A lysine projects from a loop of ribosomal protein L7Ae from Anoxynatronum, at the edge of a hydrophobic patch formed by strands and a helix. A 79-residue minibinder lays its first and third helices across this patch. All structures and binding effects described here are computed, and none has been measured.

Target sequence, possibly a single domain: MLGFAARAGKLISGETGSRIAVTKKKAKLMIMAEDAAATTQHEFMQLAERYQTPILKILTRQELGNAIGKSPRAIVVVVDPGFAIQINKRAAE

Starting binder: MSESEEELERKRRRIVETAREIIKIFAEDGDAEEFQRRAEEALRRMEEAAERGGSMEEQERLFAALLQIAFDKLEKQAQ

Backbone model:
Amino acid sequence: MLGFAARAGKLISGETGSRIAVTKKKAKLMIMAEDAAATTQHEFMQLAERYQTPILKILTRQELGNAIGKSPRAIVVVVDPGFAIQINKRAAE
Amino acid sequence: MSESEEELERKRRRIVETAREIIKIFAEDGDAEEFQRRAEEALRRMEEAAERGGSMEEQERLFAALLQIAFDKLEKQAQ
Repeated sequence: MLGFAARAGKLISGETGSRIAVTKKKAKLMIMAEDAAATTQHEFMQLAERYQTPILKILTRQELGNAIGKSPRAIVVVVDPGFAIQINKRAAE
Repeated sequence: MSESEEELERKRRRIVETAREIIKIFAEDGDAEEFQRRAEEALRRMEEAAERGGSMEEQERLFAALLQIAFDKLEKQAQ
């Protein structure tokens, strides 16, 4: 199983799920690791500006993953619980 | 205050405000009393550190602790 699929609850991690949440205007808040790859930082900073989604750069990928009980994460997005559940259900199909 | 110091102060404020938003979002569910107590304690420490000009490392550790408290709440709800 790929490790970056969307998770149940209010958190999504991984670039694909985060991009979908932001572009669908479902992201309430984005948290991006300071040591994420430069291309990843550039993309999500532009997405945050375009979709007016609050974004905070903080922690390393290791620290961010540890905080949510997962492997290293470049980005974590807080969303409505219903949206996170929908993403998980579709990925299971 | 120099521009560099202003940038650090703005970051400290953004970290604290982001912590407040996390608490607000995660407290919307019922049964949030323990989460609220633990998360508010972390927030209080973050506010205190910001007021005294604490290191960014201290702010980062406190923010990570808040995330862990929020994630623990999600895991309990998923059971």

The lysine is target K10. Substitutions always refer to the binder, and each mutant is made from, and compared with, the best design so far.

Problem. What does R61→A in helix 3 do?

Solution. It is predicted to be advantageous and is carried forward. Neither arginine nor alanine makes a lasting contact with the target, so the contacts do not explain the gain.

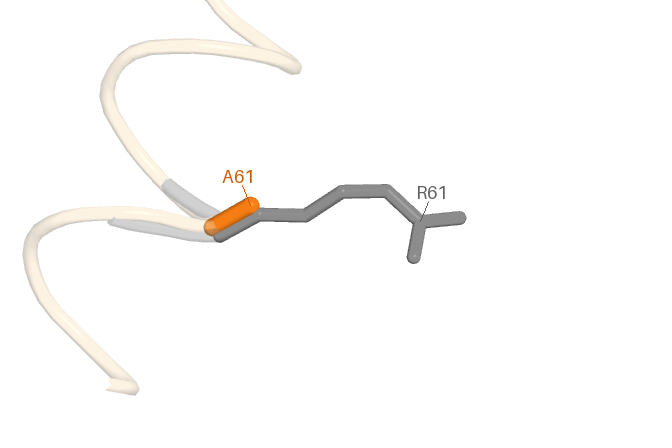
R61→A, with no target residue near enough to draw; close-ups show old side chains in gray, new ones in orange and target residues in blue. These views use one predicted model apiece and draw its polar contacts as dashes; the text follows the consensus of the predictions, so the two can differ.

Problem. How does I25→V in helix 1 fare?

Solution. It is predicted to be tolerated, with no real gain, so I25 stays. Valine, like isoleucine, rests against target K10, K28 and V78, suggesting that a slightly smaller branched hydrophobe suffices. A backbone hydrogen bond to target K10 appears, but binder K73 also brings its like charge near that lysine.

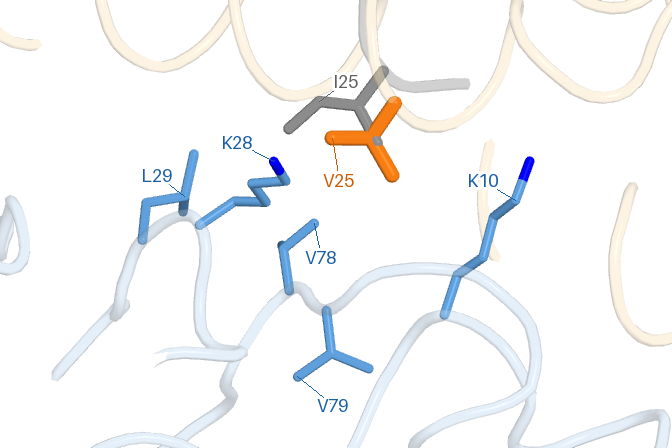
I25→V beside target K10, K28 and V78.

Problem. What follows from D29→M/F63→I/L74→E/A78→V?

Solution. The mutant scores far below the best design so far, and no reliable complex is predicted. Binder D29, in a loop, had formed a salt bridge with target K10, while F63 covered target I31, L56 and I58. Binder L74 lay against target K10 and L11, and A78 grazed target A6. No single substitution can be blamed.

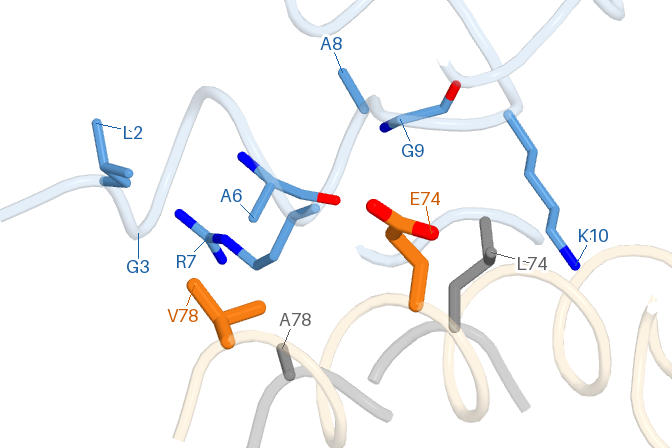
L74→E/A78→V near target A6, R7 and K10.

Problem. What is the effect of I25→E/F63→W/L74→M/E75→Q?

Solution. The modelled interface deteriorates sharply, leaving the binder's placement uncertain. The mutant puts a charge at hydrophobic position 25, enlarges the ring at 63, alters the side chain facing target L11 and removes the charge that paired E75 with target R7. Any of these could contribute.

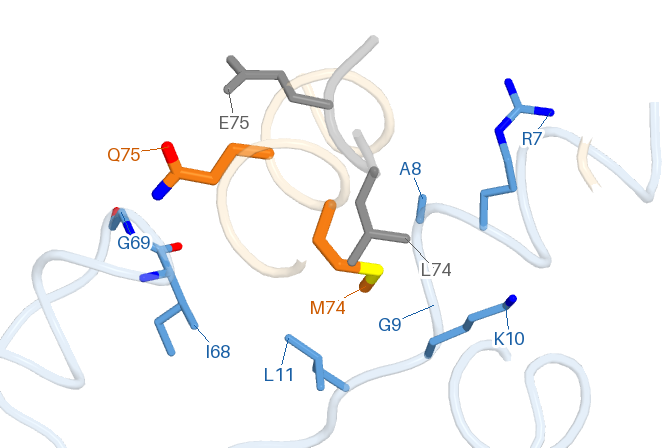
L74→M/E75→Q near target R7, K10 and L11.

Problem. How does K11→M/R14→L/L67→K/L74→F compare?

Solution. It is predicted to be severely damaging, with no dependable binding position. Binder K11 had paired with target E34 and hydrogen-bonded to the backbone of target K57, which methionine's side chain cannot do. Lysine at 67 would bring charge to the nonpolar target I31 and A67. Both are plausible costs, inseparable here from the changes at 14 and 74.

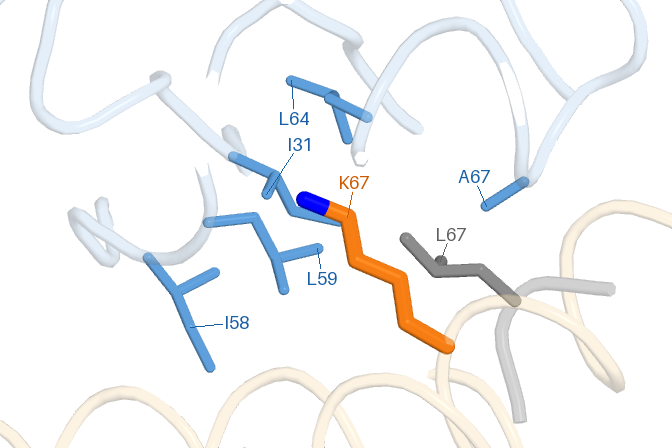
L67→K overlaid on the earlier design's pose, near target I31, L64 and A67.

Problem. What happens with D29→Q/L67→F/F71→W/L74→F?

Solution. The mutant scores far lower and has no convincing docked arrangement. Glutamine cannot keep the salt bridge to target K10, and the larger rings along helix 3 may crowd target I31, A67, I68 and L11, which the original side chains already reached.

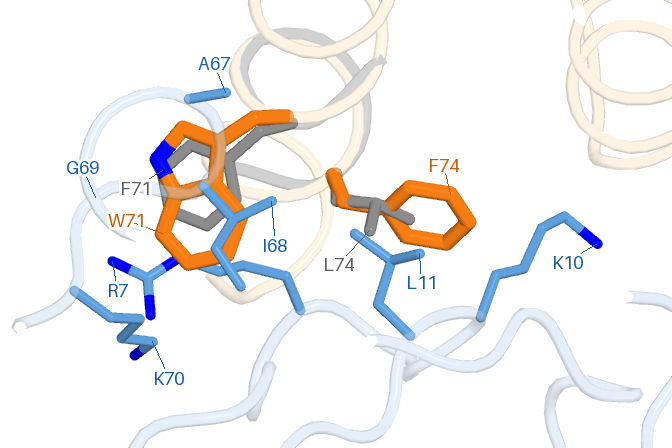
F71→W/L74→F overlaid on the earlier design's pose, near target K10, L11 and I68.

Problem. What does T18→D/E21→M/L67→E/Q68→A do?

Solution. Predicted binding deteriorates greatly, and the complex cannot be modelled with confidence. Binder T18 had sat on target L29 and L56, E21 on target L29, and L67 on target I31 and A67, which Q68 only brushed. Carboxylates at 18 and 67 would face nonpolar surface, where shedding water is probably costly.

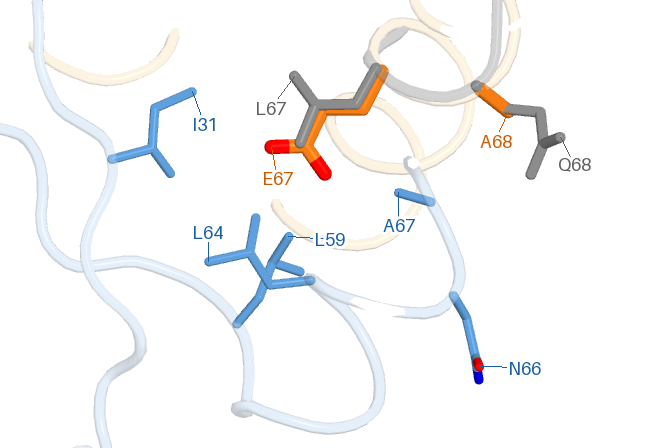
L67→E/Q68→A overlaid on the earlier design's pose, near target I31, N66 and A67.

Problem. How does T18→S/E21→R/L67→A/A78→V fare?

Solution. It is predicted to be heavily damaging, again without a trustworthy placement. Serine and alanine offer less nonpolar surface to target L29, L56 and I31. Lost packing is a reasonable suspect, though the charge reversal at 21 and the larger residue at 78 may also matter.

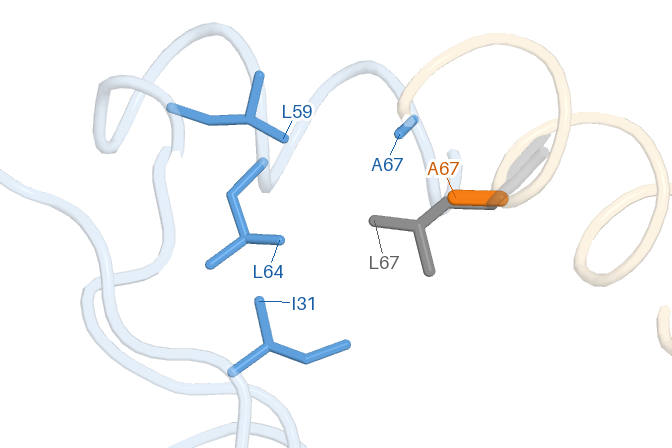
L67→A overlaid on the earlier design's pose, near target I31, L59 and A67.

Problem. What is the effect of D29→L alone?

Solution. The modelled interface deteriorates greatly. Leucine touches target K10 but cannot form the aspartate's salt bridge. New backbone hydrogen bonds, from binder I25 to target K10 and from binder Q68 to target A67, do not compensate, which suggests that the charge pair matters.

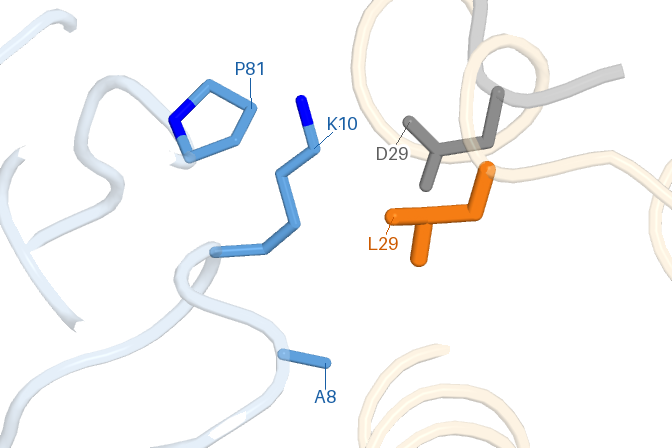
D29→L beside target A8, K10 and P81.

Problem. What follows from L67→I in helix 3?

Solution. The mutant scores far below the best design so far. Isoleucine keeps the contact with target A67 but loses target I31. The two side chains are isomers, so shape is the likely cause: leucine branches farther from the backbone and seems to reach deeper into the patch.

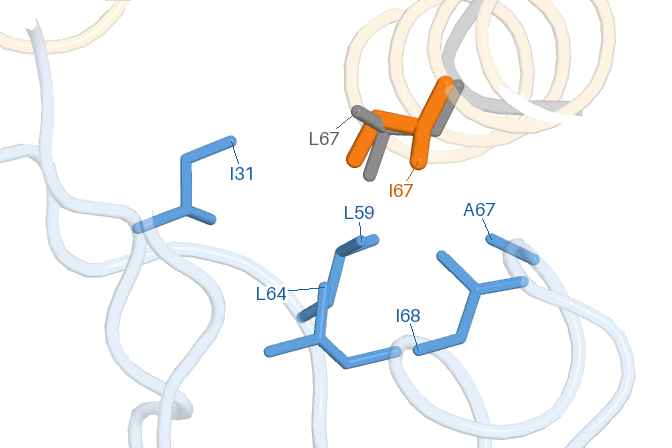
L67→I near target I31, L64 and A67.

Problem. How does I25→L/F26→Y/E28→L/F71→Y compare?

Solution. It is predicted to be very damaging, and no reliable arrangement emerges. Binder F26 had rested on target K10 and L11, and F71 on target I68, so the added hydroxyls might lack room or partners. The mutant also reshapes position 25 and removes a charge that barely reached target K28, leaving the cause unresolved.

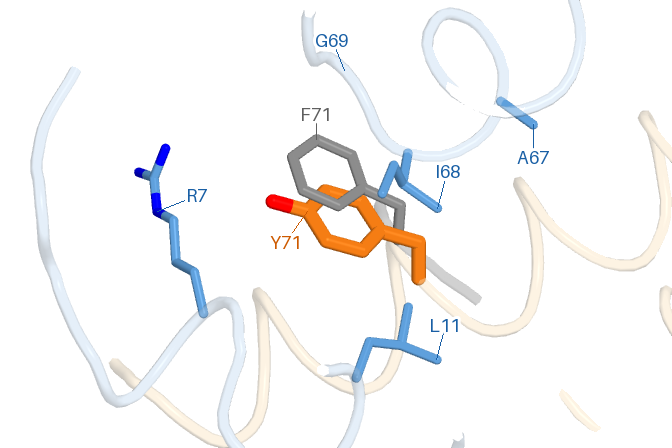
F71→Y near target L11, A67 and I68.

Problem. What does F63→W do by itself?

Solution. The modelled interface deteriorates drastically, with the binder no longer confidently placed. Phenylalanine fitted against target I31, L56 and I58, and the larger indole probably cannot. This substitution could alone account for the result of the earlier mutant that contained it.

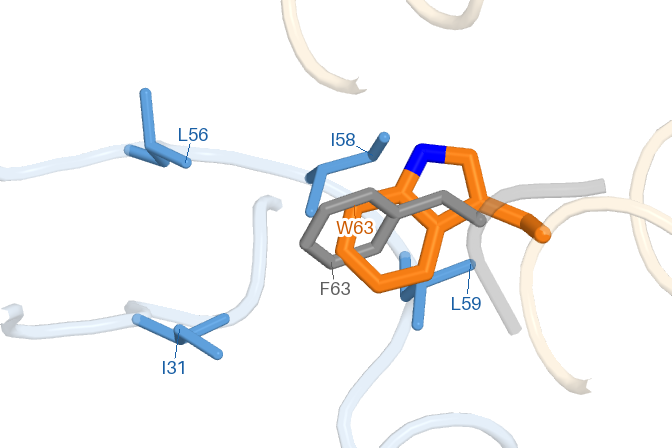
F63→W near target I31, L56 and I58.

Problem. What happens with D29→S?

Solution. It is predicted to be damaging, though less so than leucine. Serine hydrogen-bonds to target K10 in place of the salt bridge. The order of aspartate, serine, then leucine suggests that this lysine prefers a charged partner, with a neutral polar one a partial substitute.

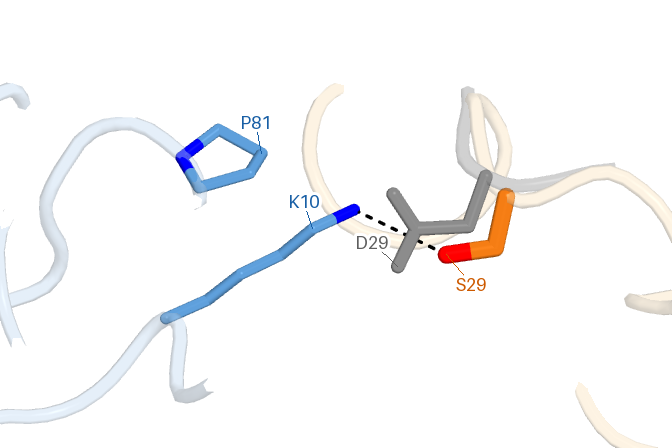
D29→S beside target K10 and P81.

Problem. How does L74→E fare on its own?

Solution. The modelled interface improves, and the substitution is kept. Glutamate preserves the packing against target K10 and L11, adds target G9 and hydrogen-bonds to the backbone of target K10. Its carbon chain apparently does leucine's job while its tip engages the loop. The earlier mutant containing L74→E therefore probably suffered from its other substitutions.

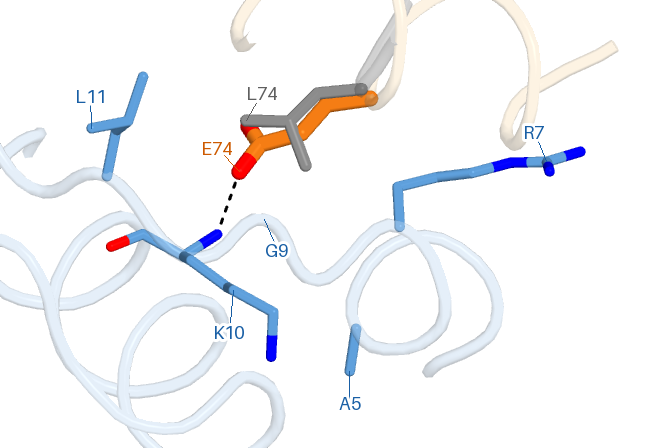
L74→E beside target G9, K10 and L11.

Problem. What is the effect of I25→D?

Solution. The mutant scores far below the best design so far. Aspartate gains a salt bridge with target K28 and a backbone hydrogen bond to target K10, but no longer packs against target K10 or V78. Since valine was tolerated, nonpolar coverage seems worth more here than a charge pair.

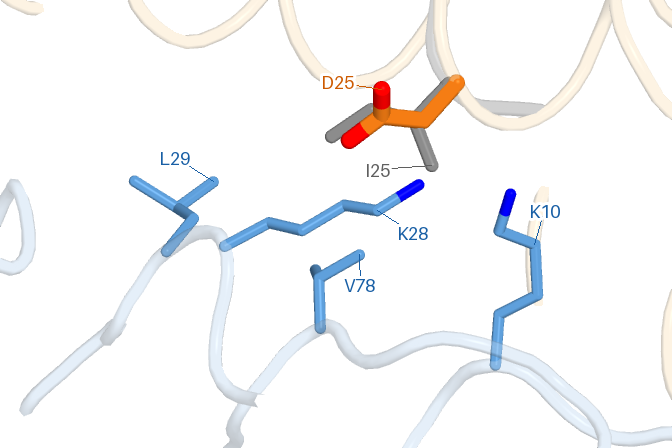
I25→D beside target K10, K28 and V78.

Problem. What follows from R14→M/I15→V/Q68→R/F71→H?

Solution. The combination is predicted to be advantageous and becomes the best design so far. In helix 1, methionine settles on target L56, which arginine had hardly touched, and valine retains target L56 and I58. In helix 3, arginine hydrogen-bonds to the backbone of target N66, while histidine keeps the packing on target I68 and adds a hydrogen bond to its backbone. Binder E60 also no longer lies near the like-charged target E34. The credit belongs to the group, since no substitution is isolated.

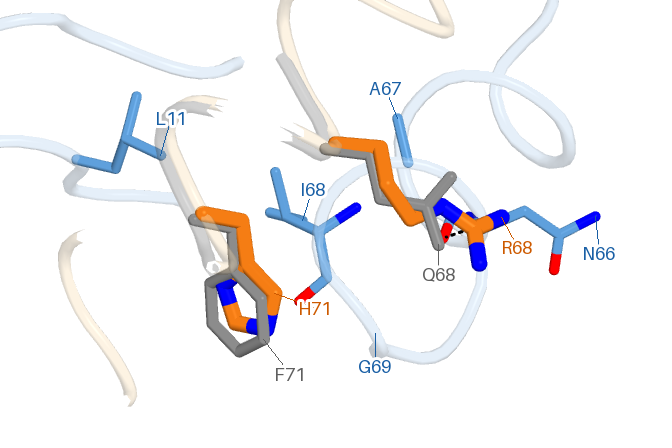
Q68→R/F71→H beside target N66, A67 and I68.

Problem. How does I25→Y/D29→I/F63→L/R68→L compare?

Solution. It is predicted to be severely damaging, with no credible complex. The new side chains cannot make the salt bridge to target K10 or the hydrogen bond to target N66. The mutant also puts a bulky ring by target V78 and removes the ring facing target I31, L56 and I58. Their separate costs are unknown.

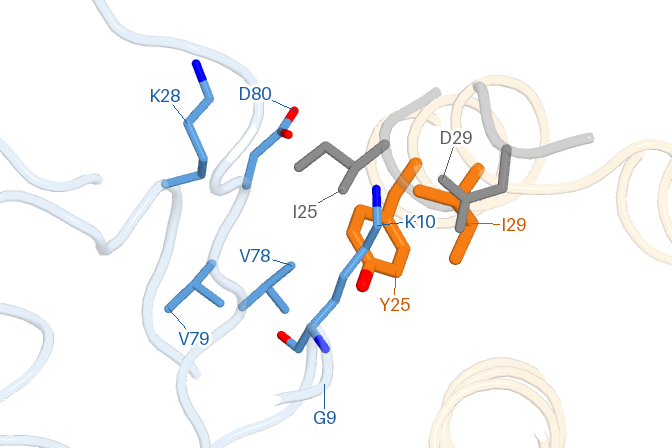
I25→Y/D29→I overlaid on the earlier design's pose, near target K10, K28 and V78.

Problem. What does D29→L do in the current background?

Solution. The modelled interface again deteriorates greatly. Leucine trades the salt bridge with target K10 for simple packing, and binder E60 touches target L59 while coming back near target E34. The contacts gained elsewhere in the meantime do not seem to make the aspartate dispensable.

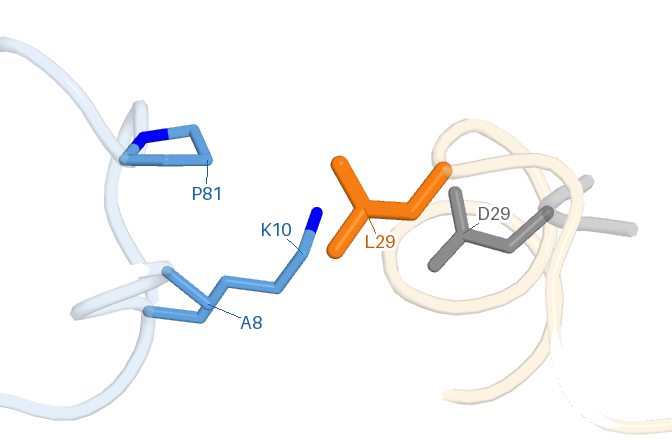
D29→L near target A8, K10 and P81.

Problem. What happens with E60→R in helix 3?

Solution. It is predicted to be tolerated but no better, so E60 stays. Arginine keeps the contact with target I58, reaches target L59 and forms salt bridges with target E34 and E63, while binder E74 loses its packing on target L11. That loss may offset the gains, or the new charge pairs may be too exposed to add much.

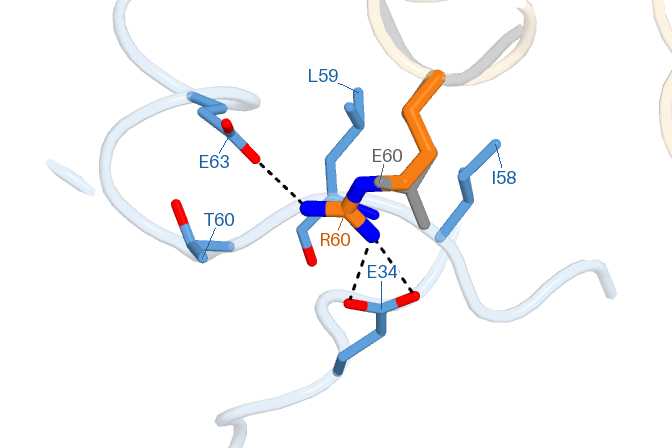
E60→R beside target E34, I58, L59 and E63.

The best design overall carries R14→M/I15→V/R61→A/Q68→R/F71→H/L74→E. It scores far above the starting binder, and its interface is predicted with confidence.

Final binder: MSESEEELERKRRMVVETAREIIKIFAEDGDAEEFQRRAEEALRRMEEAAERGGSMEEQEALFAALLRIAHDKEEKQAQ

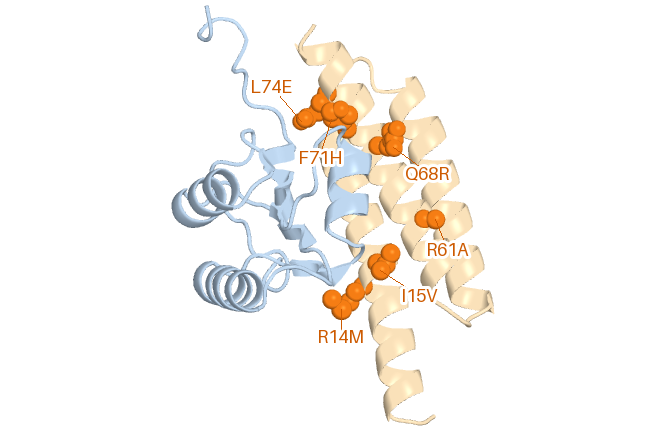
The final complex, with the target in pale blue, the binder in pale orange and side chains that differ from the start as orange spheres.

The predictions favor a closely fitted hydrophobic center. Binder F63 covers target I31, L56 and I58, and L67 spans target I31 and A67; even tryptophan at 63 or isoleucine at 67 is very costly in the models. Position 25 suits isoleucine or valine against target K10, K28 and V78. Binder M14, V15, T18, I22 and F26 complete the cover over target L11, L29, L56 and I58, though none was tested alone.

Around that center, the predictions favor polar side chains with specific partners: aspartate at 29 for the charge of target K10, and glutamate at 74 for the backbone of target K10 and L11. Binder K11 pairs with target E34, while R68 and H71, supported only as part of a group, reach the backbone of target N66 and I68. Position 60 accepts either charge, and alanine is preferred to arginine at 61 for no visible reason. The changes to avoid, on these predictions, are neutralizing position 29, reshaping the side chains at 63 and 67, and giving up nonpolar packing at 25 for a salt bridge.